Side-chain replacements in a minibinder against a hemerythrin-like protein

The chemical problem at this site is a mixed surface. The target, a hemerythrin-like domain-containing protein from Bryobacterales, presents helices and a connecting loop where nonpolar side chains lie among glutamates and arginines. A binder has to cover the greasy parts without stranding charged groups away from water. The structures and binding effects described here all come from computation, and none has been measured.

Target sequence: MIDMIRPETLFGEQGDTLSRPLEHLKACHRRIEERLDTLERIAAHIDSDREEAVAALGRVFAFLDSSGALHTADEEESVFPRLTPRLERAEMSFVAGLEHDHTTAHQLYTELKKRAAEGDYGARFRGVIERLVAHYRKHIAKEDEVLDSLCREKLTPPELAEISQEMVARRHT

Starting binder, 67 residues: SEVDAAAEALKELAQRGGSEEDRRQLIERVRAVAEILKRELTDDERILLKYMKKAAQREIRKIERAQ

Backbone model:
């Protein structure tokens, strides 16, 4: 249970992450990866341990609808617009591909929620989990390696401060 | 391509920044990109122009605030 007024809510789980926006983004990747691991366990146990698996699925949805959505907004509204003007052509195409990855992940996530809402936990449900997990892992690997490197090379300290301020504001709406 | 040229033009202007002439040129390029965005584009083309336009609009606001 998260207390209503705690510094960890403002700084994430590592206590300093919003003041260090690139470190915050990578820490969120680890939390998302934990939820991807949970999705795989849900798929493996949905038939044998239905009640527990459905409860775990609900907690994954709560995380992705909150922290996951904020993560995407941090990148698309704060990072990408500042990074893209500083990039060479091929690097711009890489970032455009990351935005496409976000769209694909959203489509798969929406389908997963639809299957769950309809009580459809069969082969299509498990197939959507498999595709979502594989897609997200590949996407996160690109961000951990290439996006992080580009941001550290190209973004200035004033730009990082602006990103941090926007990330804080986004969480206090 | 037309998308590539539009993105490069915005990139060059955003890096120059600061003058009233730069502001006028940025506004014109944002308008041109907005027209391209009305067309049928691939997802990659749309995303590239989307973020270049957002960056240019931020630079325009910075110049306006400095006035």
């Amino acid at each position: 249970m998260i207390d209503m007024i705690r510094p960890e809510t403002l700084f994430g789980e590592q206590g300093d992450t919003l003041s260090r926006p690139l470190e915050h983004l990578k820490a969120c990747h680890r939390r998302i990866e934990e939820r991807l691991d949970t999705l795989e366990r849900i798929a493996a146990h949905i038939d044998s341990d239905r009640e527990e698996a459905v409860a775990a699925l609900g907690r994954v949805f709560a995380f992705l609808d909150s922290s996951g959505a904020l993560h995407t907004a941090d990148e698309e509204e704060s990072v990408f617009p500042r990074l893209t003007p500083r990039l060479e052509r091929a690097e711009m195409s890489f970032v455009a591909g990351l935005e496409h990855d976000h769209t694909t992940a959203h489509q798969l996530y929406t389908e997963l929620k639809k299957r769950a809402a309809e009580g459809d936990y069969g082969a299509r449900f498990r197939g959507v989990i498999e595709r979502l997990v594989a897609h997200y892992r590949k996407h996160i690997a690109k961000e951990d390696e290439v996006l992080d490197s580009l941001c550290r090379e190209k973004l200035t300290p004033p730009e990082l401060a602006e990103i941090s301020q926007e990330m804080v504001a986004r969480r206090h709406t | 391509s037309e998308v590539d040229a539009a993105a490069e033009a915005l990139k060059e202007l955003a890096q120059r920044g600061g003058s009233e002439e730069d502001r006028r040129q940025l506004i014109e390029r944002v308008r041109a990109v907005a027209e391209i965005l009305k067309r049928e584009l691939t997802d990659d083309e749309r995303i590239l122009l989307k973020y270049m336009k957002k960056a240019a609009q931020r630079e325009i606001r910075k110049i306006e605030r400095a006035q």

The binder faces the target with helices 1 and 3. Each round modifies the best design so far and is judged against it.

Round 1. Replacing binder aspartates 43 and 44, both in helix 3, with asparagine is predicted to be damaging. Asp43 rests against target His100, while Asp44 only grazes Ala96 and His100. The variant has no reliable placement on the target, so its contacts cannot be read. The lost negative charge may matter, but the two replacements cannot be separated, and neither is kept.

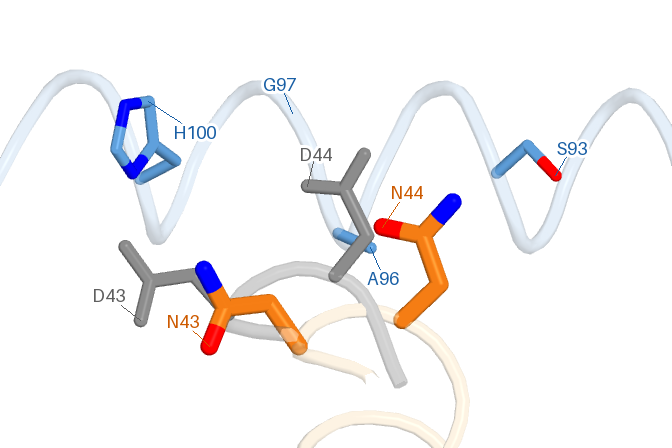
Aspartates 43 and 44 to asparagine near target Ser93, Ala96, Gly97 and His100, with old side chains gray, new ones orange and target residues blue. Here and below, any dashes link polar atoms that lie close in one sampled model; the text follows the consensus of the predictions, so the two can differ.

Round 2. Glutamine 15 to alanine in helix 1, together with tyrosine 51 to phenylalanine in helix 3, is predicted to be strongly advantageous. Gln15 hydrogen-bonds to the backbone of target Pro85, which alanine hardly reaches. Tyr51 lies against target Glu76, Phe80, Pro81, Thr84 and Glu99 and hydrogen-bonds to Glu99. The binder shifts, and Phe51 settles on Phe80, Val95, Ala96 and Glu99. This greasier setting plausibly suits a ring without a hydroxyl, although this round cannot divide the credit. Both replacements carry forward.

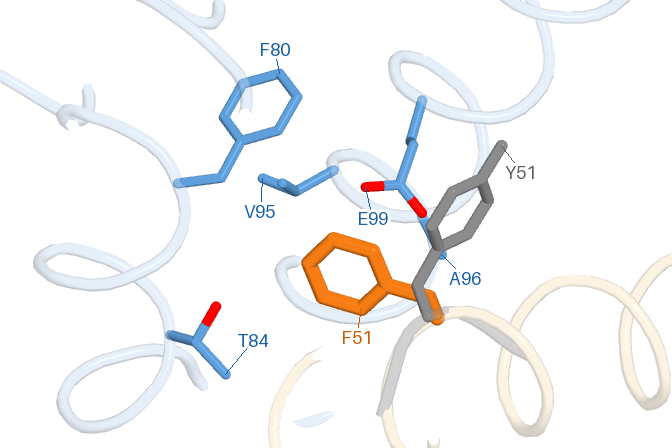
Tyrosine 51 to phenylalanine, with the old binder laid onto the new pose, among target Phe80, Thr84, Val95, Ala96 and Glu99.

Round 3. Methionine 52 to isoleucine, in helix 3, is predicted to be advantageous. Met52 contacts target Thr84 and Met92, whereas the shorter isoleucine just brushes Met92. Other binder residues move in: Ala7 and Phe51 meet Met92, and Leu10 meets Thr84, although some packing by Asp4, Lys11 and Phe51 is lost. The compact side chain may let its neighbors seat better. Ile52 joins the best design so far.

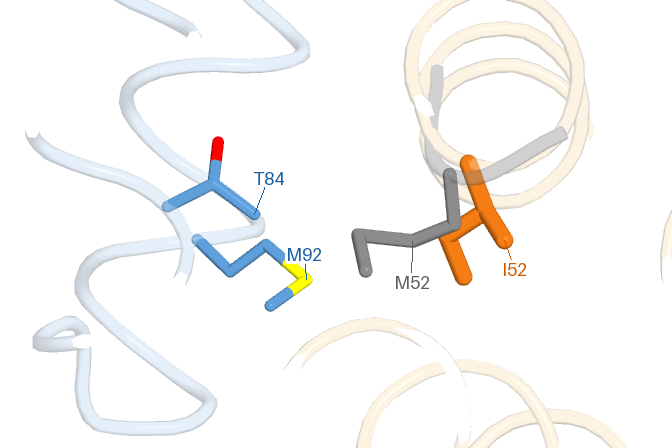
Methionine 52 to isoleucine beside target Thr84 and Met92.

Round 4. Changing phenylalanine 51 back to tyrosine is predicted to be severely damaging. The binder shifts, and the ring leaves target Met92, Val95 and Ala96 for its earlier site by Glu76, Phe80, Pro81 and Thr84. The hydrogen bond to Glu99 returns, as do salt bridges from binder Lys50 and Lys54, but Ala7 and Leu10 lose their packing. This single replacement isolates the hydroxyl and suggests that nonpolar seating is worth more here than those polar bonds. Phe51 stays.

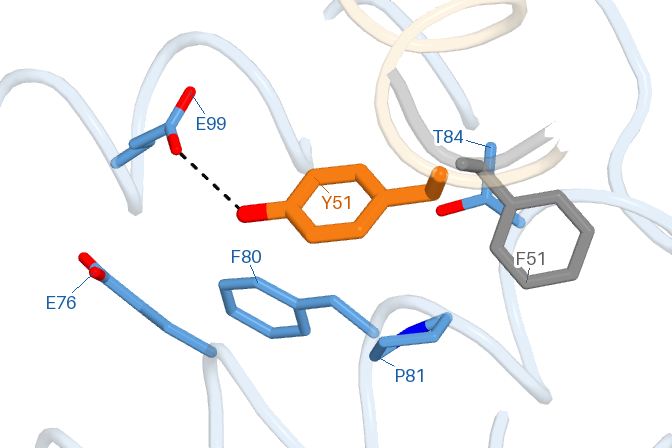
Phenylalanine 51 to tyrosine, with the old binder laid onto the new pose, near target Glu76, Phe80, Pro81, Thr84 and Glu99.

Round 5. The prediction for isoleucine 47 to arginine, in helix 3, is that it is damaging. Isoleucine covers target Ala96 and His100, while arginine keeps only His100. Contacts elsewhere rearrange, with binder Ala7 and Leu10 again losing theirs. A flexible, charged side chain is probably a poorer cover for the methyl group of Ala96, and Ile47 is retained.

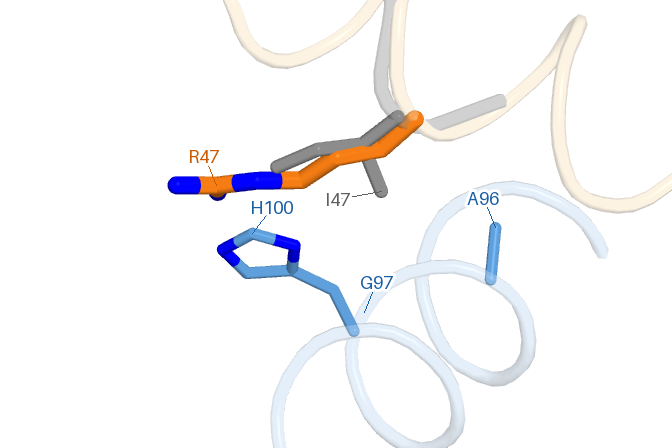
Isoleucine 47 to arginine near target Ala96, Gly97 and His100.

Round 6. Alanine 15 to arginine, in helix 1, is predicted to be tolerated, with essentially no change. Arginine hydrogen-bonds to the backbone of target Pro85, which alanine scarcely contacts. Meanwhile binder Arg58 gains packing on Pro81 but gives up salt bridges to Glu76 and Glu99. The gains and losses may cancel, or a bond this close to water may add little. The design keeps Ala15.

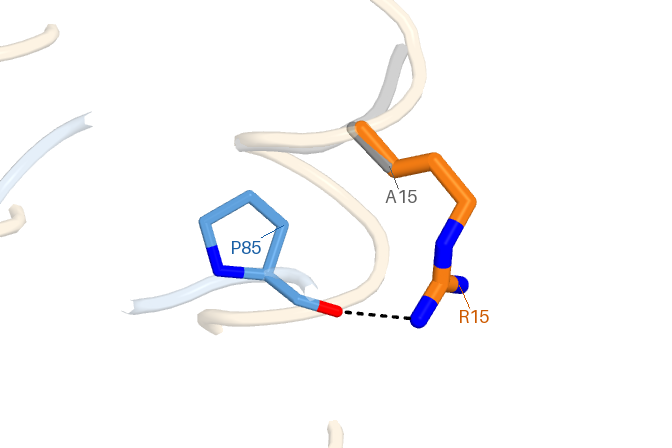
Alanine 15 to arginine beside target Pro85.

Round 7. With leucine 48 to asparagine, in helix 3, the effect is predicted to be severely damaging. Leucine lies against target Arg89 and Met92, and without it no dependable bound arrangement emerges. A short polar amide presumably cannot match the fit of leucine against methionine and the hydrocarbon stem of arginine. Leu48 remains.

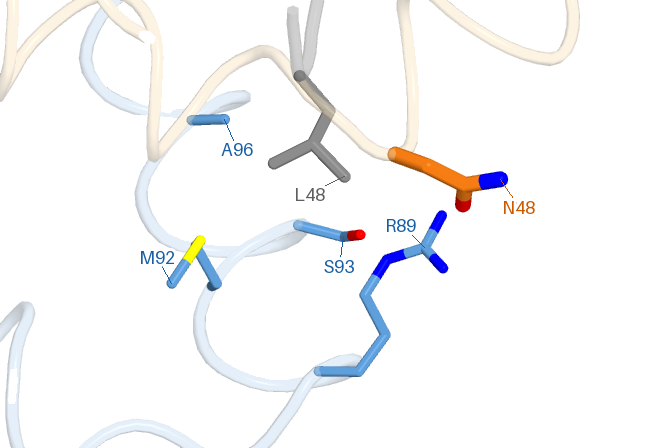
Leucine 48 to asparagine, with the variant laid onto the earlier design's pose, near target Arg89, Met92, Ser93 and Ala96.

Round 8. Alanine 7 to glycine, in helix 1, is predicted to be damaging. The alanine methyl group sits against target Met92, and glycine leaves only a faint contact. Glycine also makes helices less stable, so the cost could come from packing, from folding or from both. The replacement is dropped.

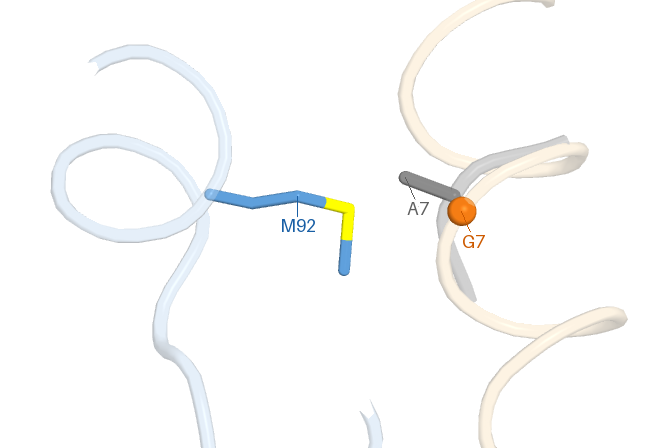
Alanine 7 to glycine beside target Met92.

Round 9. Replacing lysine 11, in helix 1, with isoleucine is predicted to be highly damaging. Lysine lies along target Pro85 and Met92 and hydrogen-bonds to the backbone of Leu87. Isoleucine preserves the packing but not the bond, and binder Ala7 slips off Met92. A new salt bridge from binder Lys54 to Glu99 does not compensate. The target loop may prefer a long, positive side chain to a branched nonpolar one, and Lys11 stays.

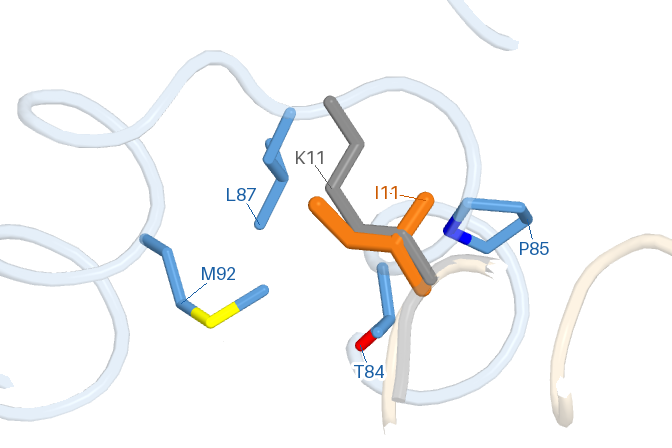
Lysine 11 to isoleucine near target Thr84, Pro85, Leu87 and Met92.

Round 10. Lysine 11 to valine is predicted to be damaging. Valine keeps target Pro85 but loses both Met92 and the bond to Leu87. Like isoleucine, it is uncharged and branches close to the backbone, which may suit neither the binder helix nor the target loop. The contacts do not explain why it costs less than isoleucine. Lysine is again retained.

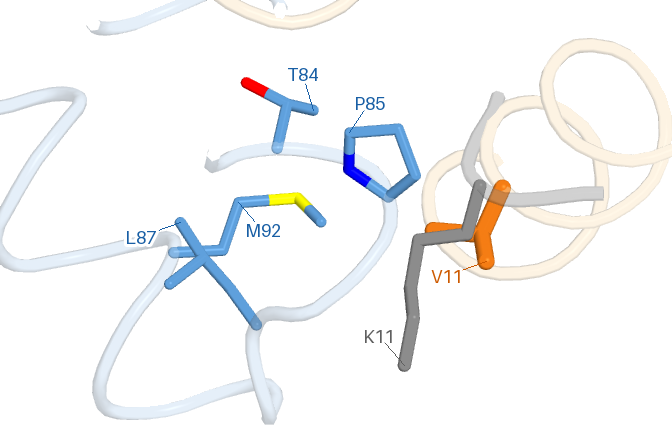
Lysine 11 to valine near target Thr84, Pro85, Leu87 and Met92.

Round 11. Glutamate 59 to lysine, in helix 3, is predicted to be advantageous. Glutamate only skims target Pro81, and lysine makes no lasting contact at all. Binder Ala7 and Lys11 lose their packing on Met92, and Lys62 comes near the like charge of target Arg82, so the contacts do not account for the gain. One possibility is a better long-range charge match with target Glu76, Glu77 and Glu99. Lys59 is carried forward.

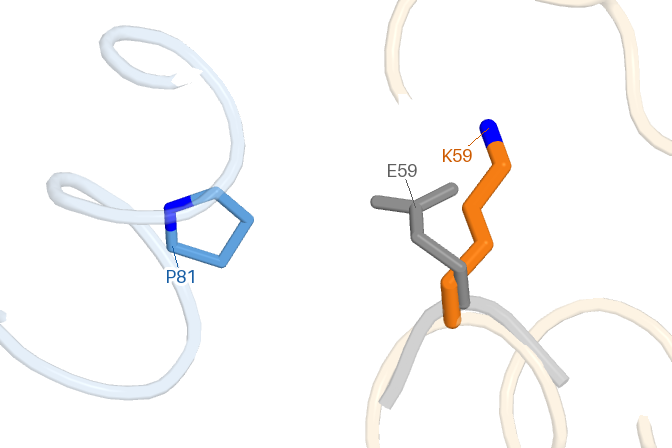
Glutamate 59 to lysine near target Pro81.

Round 12. Leucine 48 to phenylalanine is predicted to be severely damaging. The ring keeps target Met92 but trades Arg89 for Ser93. Although binder Lys11 regains Met92, Leu10 comes off Thr84 and Ala14 comes off Pro85, as though the extra bulk pries helix 1 from the loop. Taken with the asparagine result, this suggests that position 48 needs the size of leucine as well as its nonpolar character. Leu48 is kept.

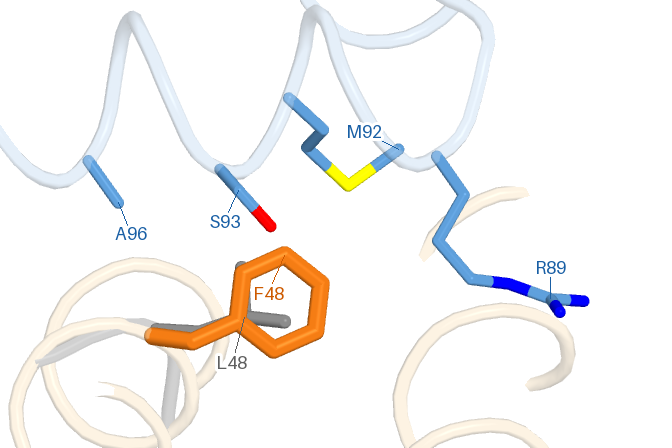
Leucine 48 to phenylalanine near target Arg89, Met92, Ser93 and Ala96.

Round 13. For aspartate 4 to leucine, early in helix 1, the predicted effect is highly damaging. Aspartate forms a salt bridge with target Arg89, while leucine finds no stable partner. Binder Leu48 also loses Arg89, and Leu10 and Ala14 lose Thr84 and Pro85. The salt bridge may both anchor helix 1 and hold the arginine where Leu48 can lean on it. Asp4 stays.

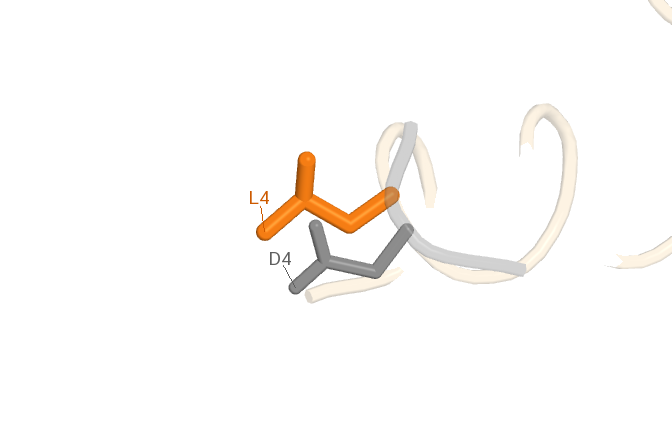
Aspartate 4 to leucine, with the old binder laid onto the new pose and no target residue close enough to be drawn.

Round 14. Valine 3 to glutamate and alanine 15 to isoleucine, both in helix 1, are together predicted to be severely damaging. Val3 and Ala15 make only glancing contact with target Arg89 and Pro85, respectively, and the variant cannot be placed with any certainty. Arginine is tolerated at position 15, so size alone is an unlikely cause. Branching there or the new charge at position 3 could be responsible. Neither replacement is adopted.

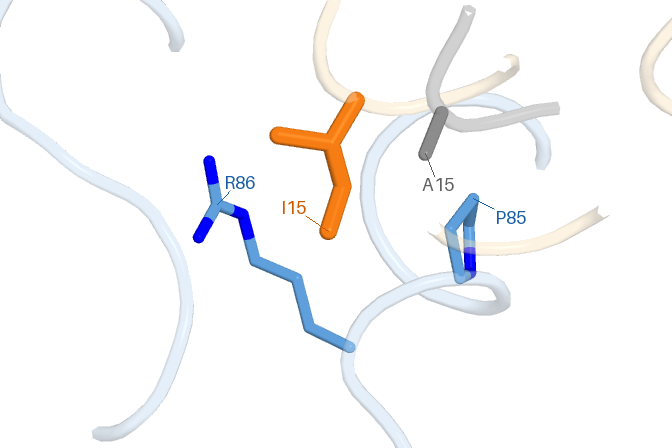
Alanine 15 to isoleucine near target Pro85 and Arg86.

Round 15. Lysine 11 to arginine is predicted to be tolerated, leaving the design about level. Arginine keeps the contact with target Pro85 but lacks the hydrogen bond to the Leu87 backbone. That bond therefore seems dispensable, and the costs of isoleucine and valine more likely reflect charge, length or branching. With no clear gain, Lys11 remains.

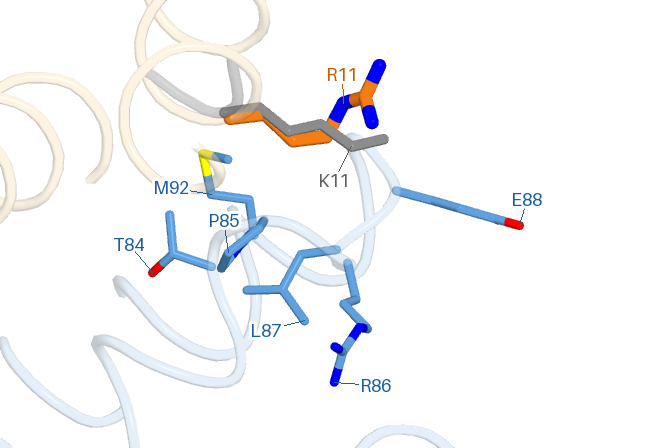
Lysine 11 to arginine near target Thr84, Pro85, Arg86, Leu87, Glu88 and Met92.

Round 16. Alanine 14 to glycine, in helix 1, is predicted to be highly damaging. The alanine methyl group rests on the ring of target Pro85, and glycine holds no persistent contact. Binder Phe51 picks up Phe80 without making up the loss. As at position 7, a missing methyl group and a more flexible helix are both plausible causes. Ala14 is retained.

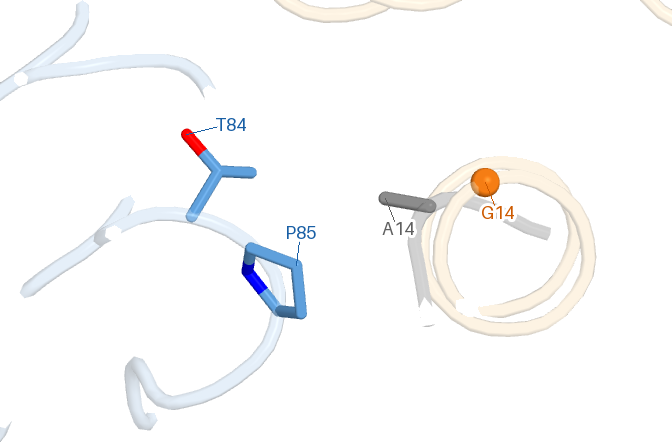
Alanine 14 to glycine near target Thr84 and Pro85.

The best design overall comes from round 11 and combines glutamine 15 to alanine, tyrosine 51 to phenylalanine, methionine 52 to isoleucine and glutamate 59 to lysine. It is predicted to bind far better than the starting design, with a well-defined modelled interface.

Final sequence: SEVDAAAEALKELAARGGSEEDRRQLIERVRAVAEILKRELTDDERILLKFIKKAAQRKIRKIERAQ

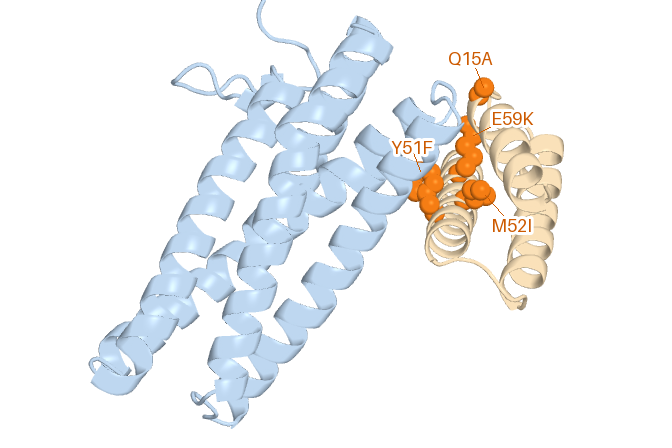
The whole final complex, with the target pale blue, the binder pale orange and side chains that differ from the start as orange spheres.

Against this target, the predictions favor a closely fitted nonpolar core on binder helix 3: phenylalanine at 51 over target Met92, Val95, Ala96 and Glu99, leucine at 48 against Arg89 and Met92, and isoleucine at 47 over Ala96 and His100. Isoleucine is preferred to methionine at 52, and lysine to glutamate at 59, though neither makes substantial contact. Binder Arg58 hydrogen-bonds to the backbone of target Glu76, but is never replaced, so its importance is untested.

On helix 1, they favor aspartate at 4 to pair with target Arg89, lysine or arginine at 11 along Pro85, and alanine at 7 and 14, while the untested Leu10 rests on Thr84. Position 15 accepts alanine or arginine. The predictions argue against a ring hydroxyl at 51, asparagine or phenylalanine at 48, arginine at 47, branched nonpolar residues at 11, glycine at 7 or 14, and leucine at 4. They also disfavor neutralizing both 43 and 44, and combining glutamate at 3 with isoleucine at 15. Overall, the models reward nonpolar fit and a well-placed salt bridge more than added hydrogen bonds.